# Mutating a minibinder against a HigA-family antidote protein

The target was a HigA-family addiction module antidote protein from Corynebacterium, possibly a single domain of it. Its site combined hydrophobic and charged residues on several helices and adjoining loops.

Target sequence: MLNSLTTTDFIDPVHPGEVLRLEFLDGFELSGQALAEAIHVPAEVVDDLVKERRGLDADLAIRLARFFSTTEAFWMNLQSNYDLRVGRKVLGDSINDIAPLESA

Starting 77-residue minibinder: SESSKSSSIRQKILFRLLRFLARYLKSNGGEFEEILEENEGSDDLEELLEKFASVVPDNNDDAAEIIELLQNLFPPQ

Computed backbone of the complex, before any changes:
């Protein structure tokens, strides 16, 4: 079931797959198939990423950075920002049950 | 040359991501679009990011995070 995530809440966490789909694939008029062939991964890897069914790992970050001439860090930071925002929502106030380590 | 074509591709990526950021941070009343239209064709990525940052409230941590991410979009020159 596909939710209208791309049209509902842009303040919420931004998945790396949404950025790839909207600003890179659509932006350069590339199909997911063409990207997968160009970066030498199975088409299902790109399809799963743009449908937000998988995360973006270091292997994909390196390949995308090479293909689009970006840094690898840009792609890894997209994923880490997403993971942290989702994680904070899941943890909520329960994180306050962890006391910071006291410094001497 | 290859350097000139690469700069054009980088400009396209940057401007698309700036438009995406504008949609993400707030309902676009035109502030970010005016910056993008006034700077079409610019190759000064840091100046563009500074102009973008100038229309974002200082206490908006989400915007600061996205701007920092865009500062790392391309390798240093």
């Amino acid at each position: 079931m596909l939710n209208s995530l791309t049209t509902t809440d842009f303040i919420d966490p931004v998945h790396p797959g949404e950025v790839l789909r909207l600003e890179f694939l659509d932006g350069f008029e590339l199909s997911g198939q063409a990207l997968a062939e160009a970066i030498h991964v199975p088409a299902e890897v790109v399809d799963d990423l743009v449908k937000e069914r998988r995360g973006l790992d270091a292997d994909l970050a390196i390949r995308l950075a090479r293909f689009f001439s970006t840094t690898e860090a840009f792609w890894m930071n997209l994923q880490s920002n997403y993971d942290l925002r989702v994680g904070r929502k899941v943890l909520g106030d329960s994180i306050n049950d962890i006391a910071p380590l006291e410094s001497a | 040359s290859e350097s000139s074509k690469s700069s054009s591709i980088r400009q396209k990526i940057l401007f698309r991501l700036l438009r995406f950021l504008a949609r993400y941070l707030k309902s676009n009343g035109g502030e970010f679009e005016e910056i993008l239209e006034e700077n079409e064709g610019s190759d000064d990525l840091e100046e563009l990011l500074e102009k973008f940052a100038s229309v974002v409230p200082d206490n908006n941590d989400d915007a600061a995070e996205i701007i920092e991410l865009l500062q790392n979009l391309f390798p240093p020159q």

All structures and binding outcomes here came from computation, and none was measured. Each round mutated the best design so far, called the parent.

## Round 1: Y24K, K26G, L69I

In the binder, Y24 on helix 1 touched target I11, V14 and the D12 backbone, while loop residue K26 had no steady contact. L69 on helix 4 lay against target F74, N77 and L78. Incorporating the three mutations boosted predicted affinity greatly, and this design became the parent.

K24 kept target I11 and formed a salt bridge with E18, while I69 added target N81. Binder L25 and I66 also reached target I11, though binder E65 lost its bridge to target R85. The new charge pair and wider packing may both have helped.

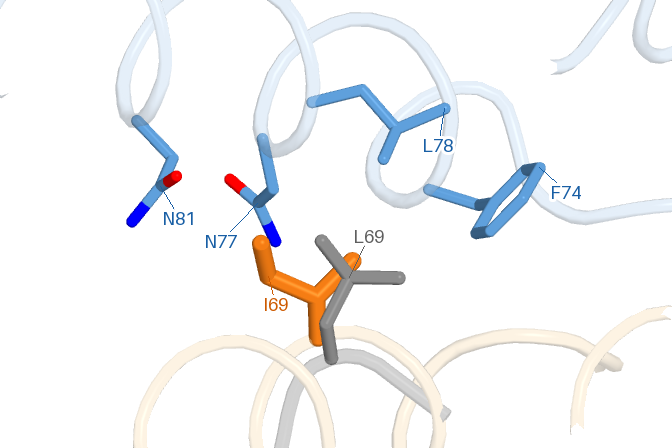
Binder L69I with target F74, N77, L78 and N81, showing the old side chain in gray, the new in orange and the target in blue. Throughout, dashed lines are the polar contacts of just the one model drawn; only those that persist from model to model count as bonds in the text.

## Round 2: F20I, F74V

Binder F20 on helix 1 rested on target V14, E18, V19 and E23, and binder loop residue F74 touched target T70. With both mutations, the binder likely ranked far below the parent and was dropped. It could not be placed reliably, perhaps because isoleucine could not fill the space left by the F20 ring.

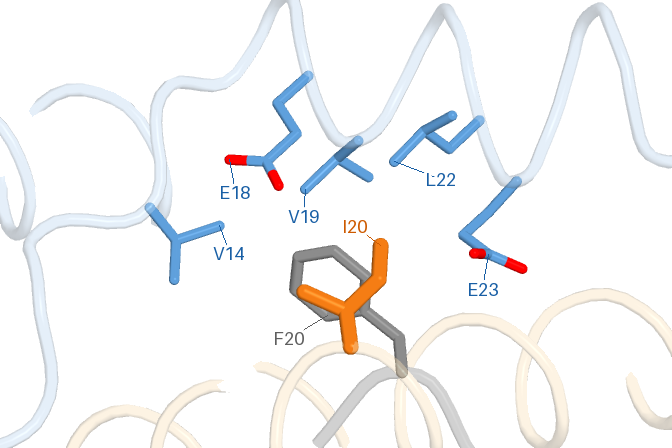
Binder F20I with target V14, E18, V19, L22 and E23.

## Round 3: L25M, N60M

Binder L25 on helix 1 touched target I11, while loop residue N60 had no steady partner. Introducing the methionines raised predicted affinity, and both were carried forward.

M25 only grazed target I11, but binder N59, M60 and D62 gathered on target F10. Binder E65 replaced D62 in bridging to target R85. Covering the F10 ring plausibly supplied the gain.

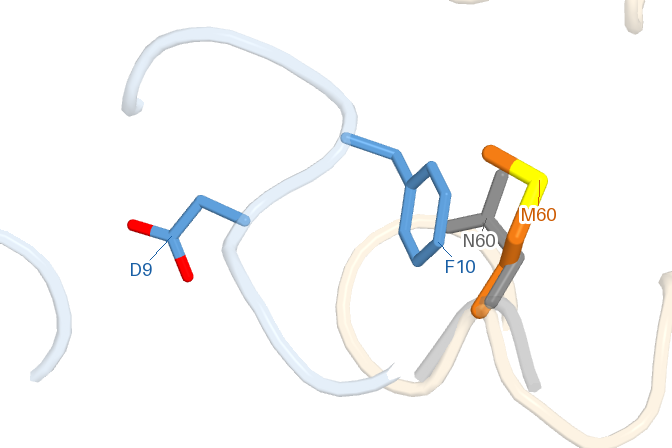
Binder N60M with target D9 and F10.

## Round 4: K12F, L73A

Binder K12 on helix 1 touched target F28 and hydrogen-bonded to the G27 backbone. Binder loop residue L73 touched target T70 and F74 and shared a backbone hydrogen bond with T71. Engineered into the parent, the mutations preserved modelled binding but were not kept.

F12 lay against target G27 and F28. A73 lost target T70 but retained F74 and the backbone bond, suggesting that leucine's bulk was dispensable.

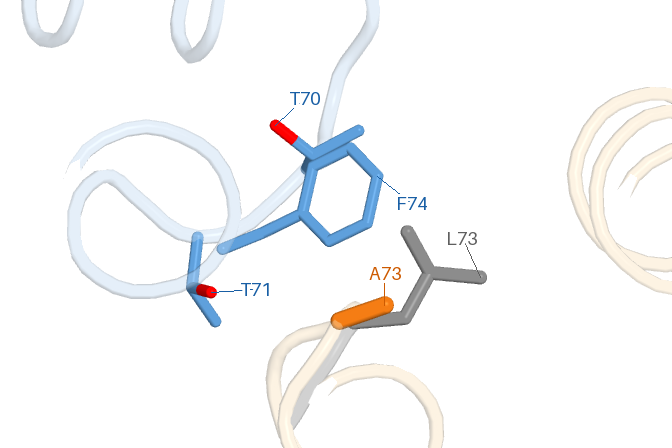
Binder L73A with target T70, T71 and F74.

## Round 5: L17Y, F20M, D62Q

On binder helix 1, L17 touched target E23, F24 and F74, and F20 covered the patch around target V19. D62 on helix 4 hydrogen-bonded to the backbone of target F10 and I11. Incorporating the mutations sharply reduced predicted affinity, so the parent stayed.

No dependable complex emerged. Tyrosine may have crowded a hydrophobic contact, or the F20 ring may have been missed.

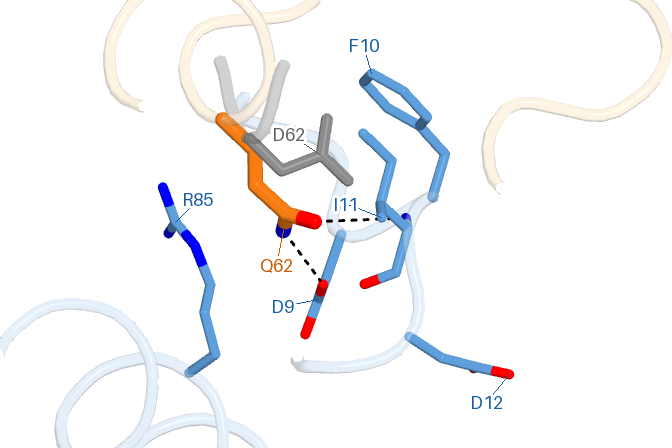
Binder D62Q with target D9, F10, I11, D12 and R85.

## Round 6: V56I, N59E, L73A

Among these binder loop residues, V56 had no steady contact, N59 touched target F10, and L73 met target T70, T71 and F74. With the mutations, the binder likely ranked alongside the parent, which was retained. E59 still touched target F10 and A73 kept its backbone bond, which probably explained the tolerance.

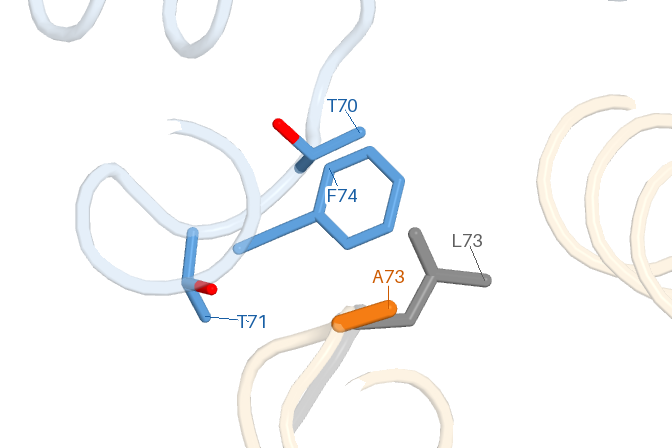
Binder L73A with target T70, T71 and F74.

## Round 7: F20R, N59F, F74N

Binder F20 covered the target's V19 patch, N59 touched target F10, and binder F74 touched target T70. Introducing the mutations lowered predicted affinity greatly, and they were discarded. The binding arrangement was uncertain, but charged arginine seemed a poor substitute for a ring resting on valines.

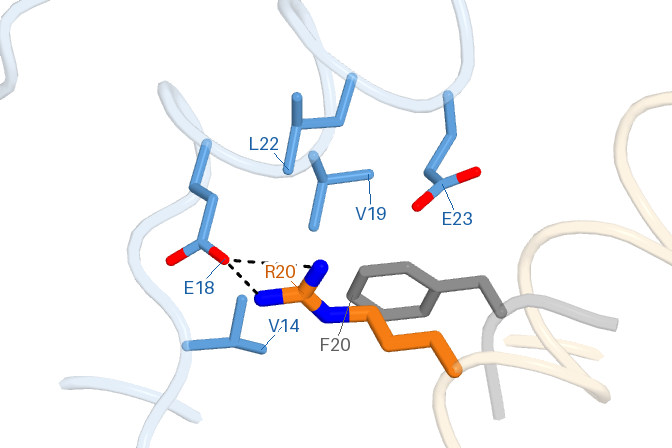
Binder F20R with target V14, E18, V19, L22 and E23.

## Round 8: R23E, A63N, E65Q

Binder R23 on helix 1 paired with target E23. On helix 4, A63 grazed target I11, and E65 bonded to target N81 and bridged to R85 and R88. Built into the parent, the mutations loosened modelled binding severely and were rejected.

Those salt bridges vanished, and binder N59 and M60 left target F10. Lost charge complementarity was the likely cause, even though binder D62 regained target R85.

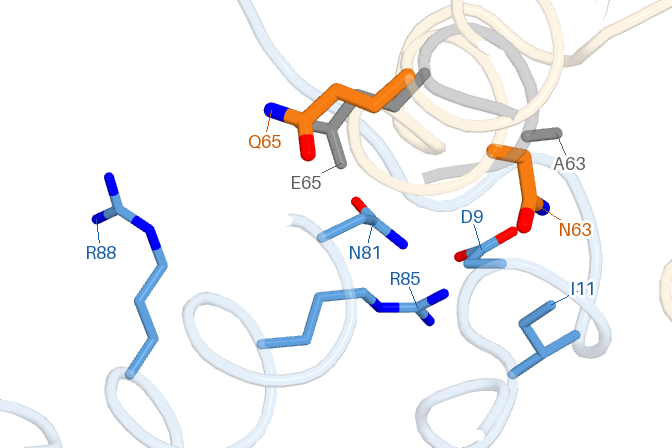
Binder E65Q and A63N with target D9, I11, N81, R85 and R88.

## Round 9: S6K, S27P

Neither binder S6 on helix 1 nor S27 in a loop had a steady contact. Incorporating the mutations left predicted affinity about the same, and the parent stayed. K6 only brushed target S69 and P27 found no partner, consistent with peripheral positions.

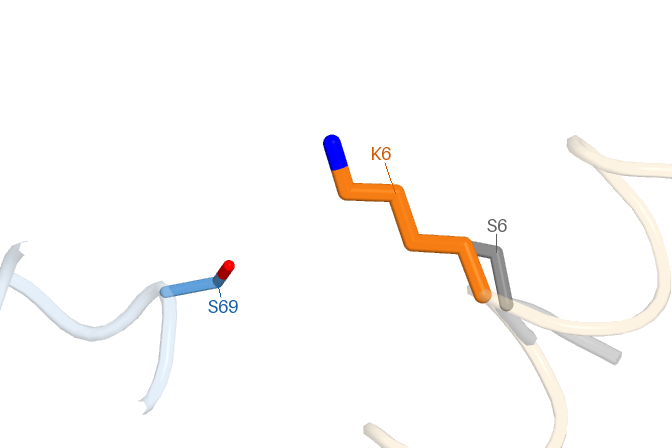
Binder S6K with target S69.

## Round 10: S6K, R10Q

Both binder positions lay on helix 1 without lasting target contacts. With these mutations, the binder likely ranked level with the parent and was not adopted. Neither new side chain engaged the target, presumably leaving little to change.

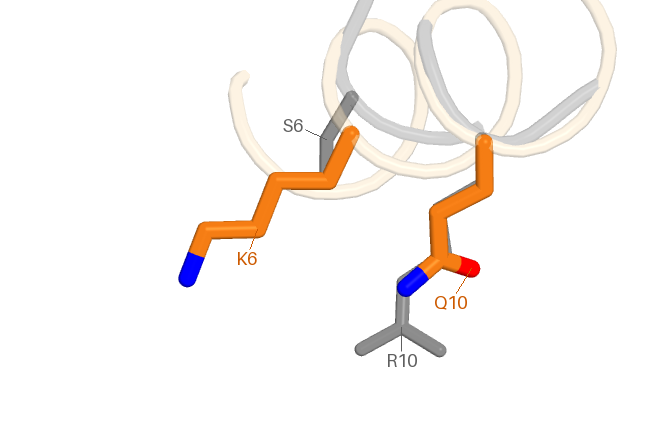
Binder S6K and R10Q, with no target residue near enough to draw.

## Round 11: L17I, L73V

Binder L17 touched target E23, F24 and F74, while L73 met target T70, T71 and F74. Introducing the mutations lowered predicted affinity steeply, so the parent stayed.

I17 kept its partners, and V73 lost only target T70, as the tolerated alanine had. The contacts therefore did not explain the drop, although branching near the backbone may have fitted poorly at either position.

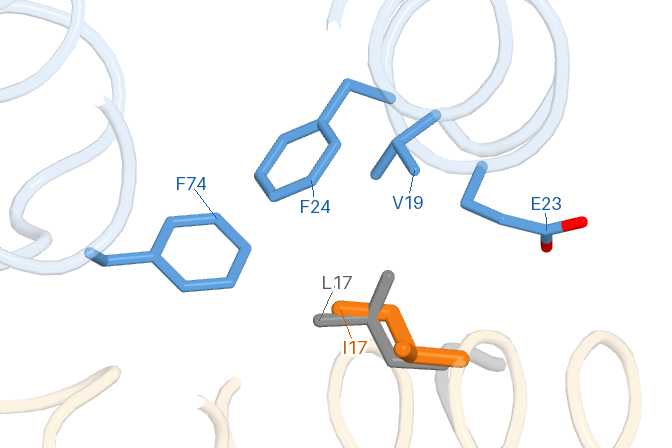
Binder L17I with target V19, E23, F24 and F74.

## Round 12: S27K, A63I, E65D

Binder S27 had no steady partner, A63 grazed target I11, and E65 engaged target N81, R85 and R88. Engineered into the parent, the mutations preserved computed binding but were not kept.

K27 stayed unengaged, I63 settled against target I11, and the shorter D65 held only target R85. Retaining the negative charge may have sufficed, or the added packing may have offset the losses.

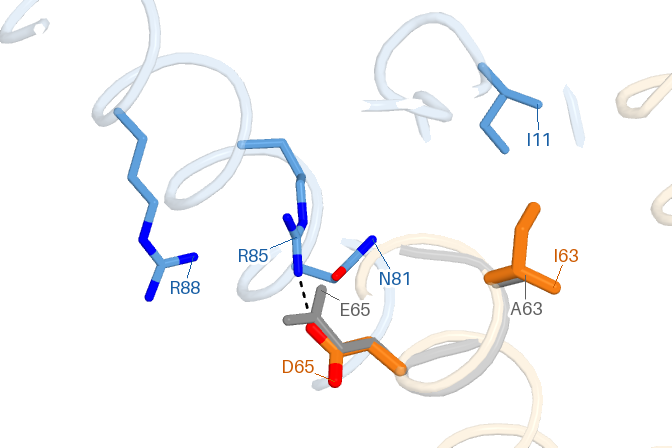
Binder E65D and A63I with target I11, N81, R85 and R88.

## Round 13: N59L, D61N, P75G

Binder N59 touched target F10, D61 on helix 4 grazed target R85, and loop residue P75 rested on target T71. Incorporating the mutations reduced predicted affinity, and they were dropped.

L59 and N61 made no steady contacts, and G75 scarcely reached target T71. Binder D62 also lost its bond to the target F10 backbone. Looser anchoring of both loops was a plausible cause.

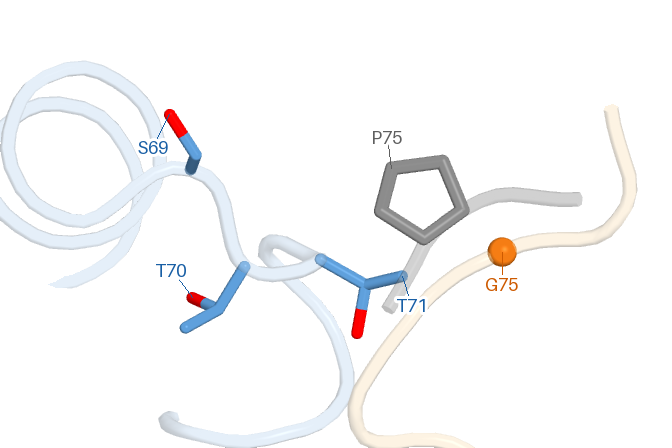
Binder P75G with target S69, T70 and T71.

## Round 14: K12L, L17I, I69Y

Binder K12 met target G27 and F28, L17 met target E23, F24 and F74, and I69 met target F74, N77, L78 and N81. With the mutations, the binder likely ranked far below the parent and was set aside.

No trustworthy placement was found. Tyrosine may have been too large, though L17I had also featured in an earlier steep loss.

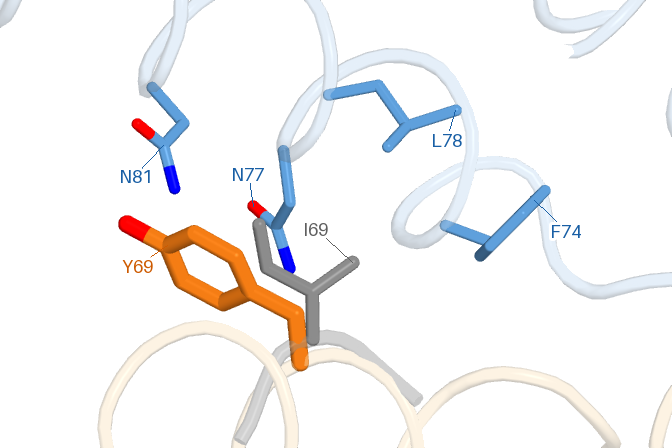
Binder I69Y with target F74, N77, L78 and N81.

## Round 15: K12R, L73F

Binder K12 bonded to the target G27 backbone and touched F28, while L73 met target T70, T71 and F74. Introducing the mutations greatly lowered predicted affinity, and the parent was retained.

R12 lost the backbone bond. F73 reached target F24, while binder L17 lost that contact and binder F74 left target T70. The larger ring may have displaced its neighbours, but its effect was not isolated.

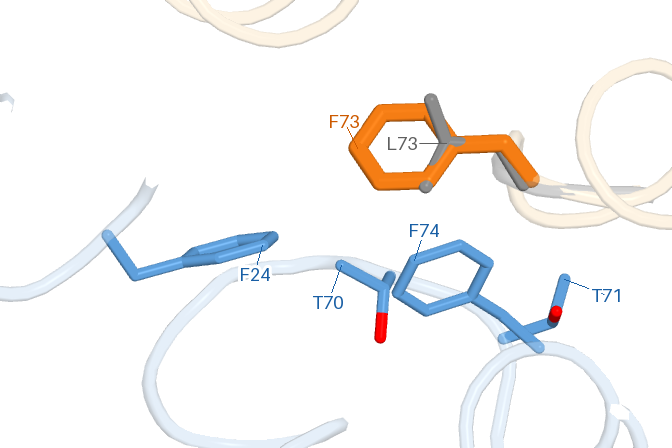
Binder L73F with target F24, T70, T71 and F74.

## Round 16: I13A, L70F, F74Y

Binder I13 on helix 1 lay against target F24 and F28, L70 on helix 4 grazed target F74, and binder F74 touched target T70. Built into the parent, the mutations loosened modelled binding greatly and were rejected.

F70 pressed against target F74 and Y74 added target S69. However, A13 hardly reached target F28, binder K12 lost its contacts, and binder R16 lost its bond to target L22. Shrinking I13 may have unseated this stretch of helix 1.

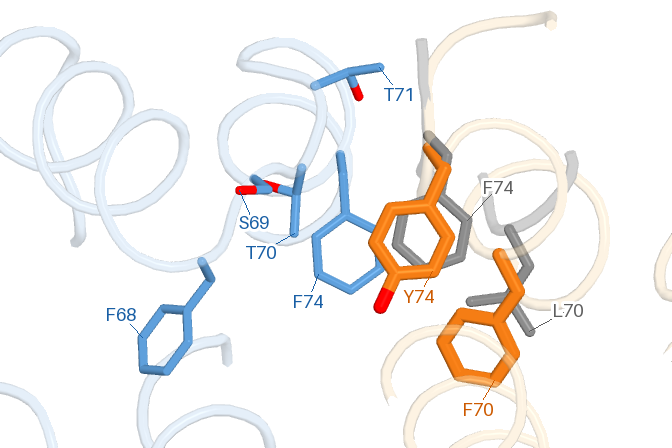
Binder F74Y and L70F with target F68, S69, T70, T71 and F74.

## The design carrying Y24K, L25M, K26G, N60M and L69I

The round 3 design was the best overall, with a confidently modelled interface and far better predicted binding than the start.

Final sequence: SESSKSSSIRQKILFRLLRFLARKMGSNGGEFEEILEENEGSDDLEELLEKFASVVPDNMDDAAEIIEILQNLFPPQ

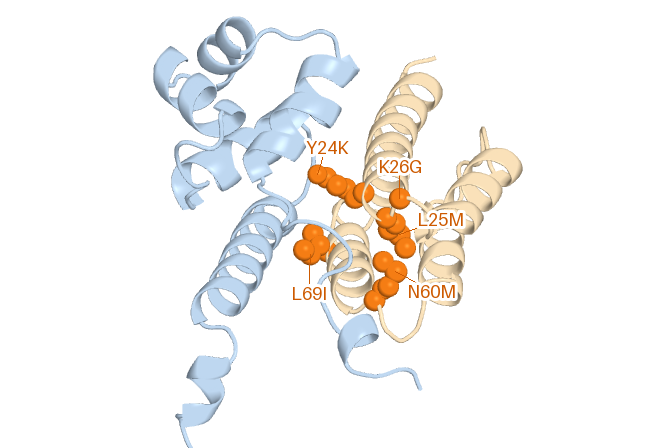
The whole final complex, with the target pale blue, the binder pale orange and side chains that differ from the start as orange spheres.

The predictions favored a hydrophobic centre of binder I13, L17, F20 and I69 against target V19, F24, F28, F74 and L78, with an aromatic ring at binder position 20 and aliphatic side chains at the others. Around it, they favored positive R16, R23 and K24 facing target E23 and E18, and an acid at binder position 65 facing target R85. At the edges, binder M60 and D62 held target F10, and the binder's backbone at positions 72 and 73 bonded to target T71, with leucine or alanine acceptable at 73.

The predictions disfavored binders that replaced F20 or L17, shrank I13, put aromatic rings at 69 or 73, or removed the charge pairs at 23 and 65. Because every round combined mutations, these single-position preferences remain inferences.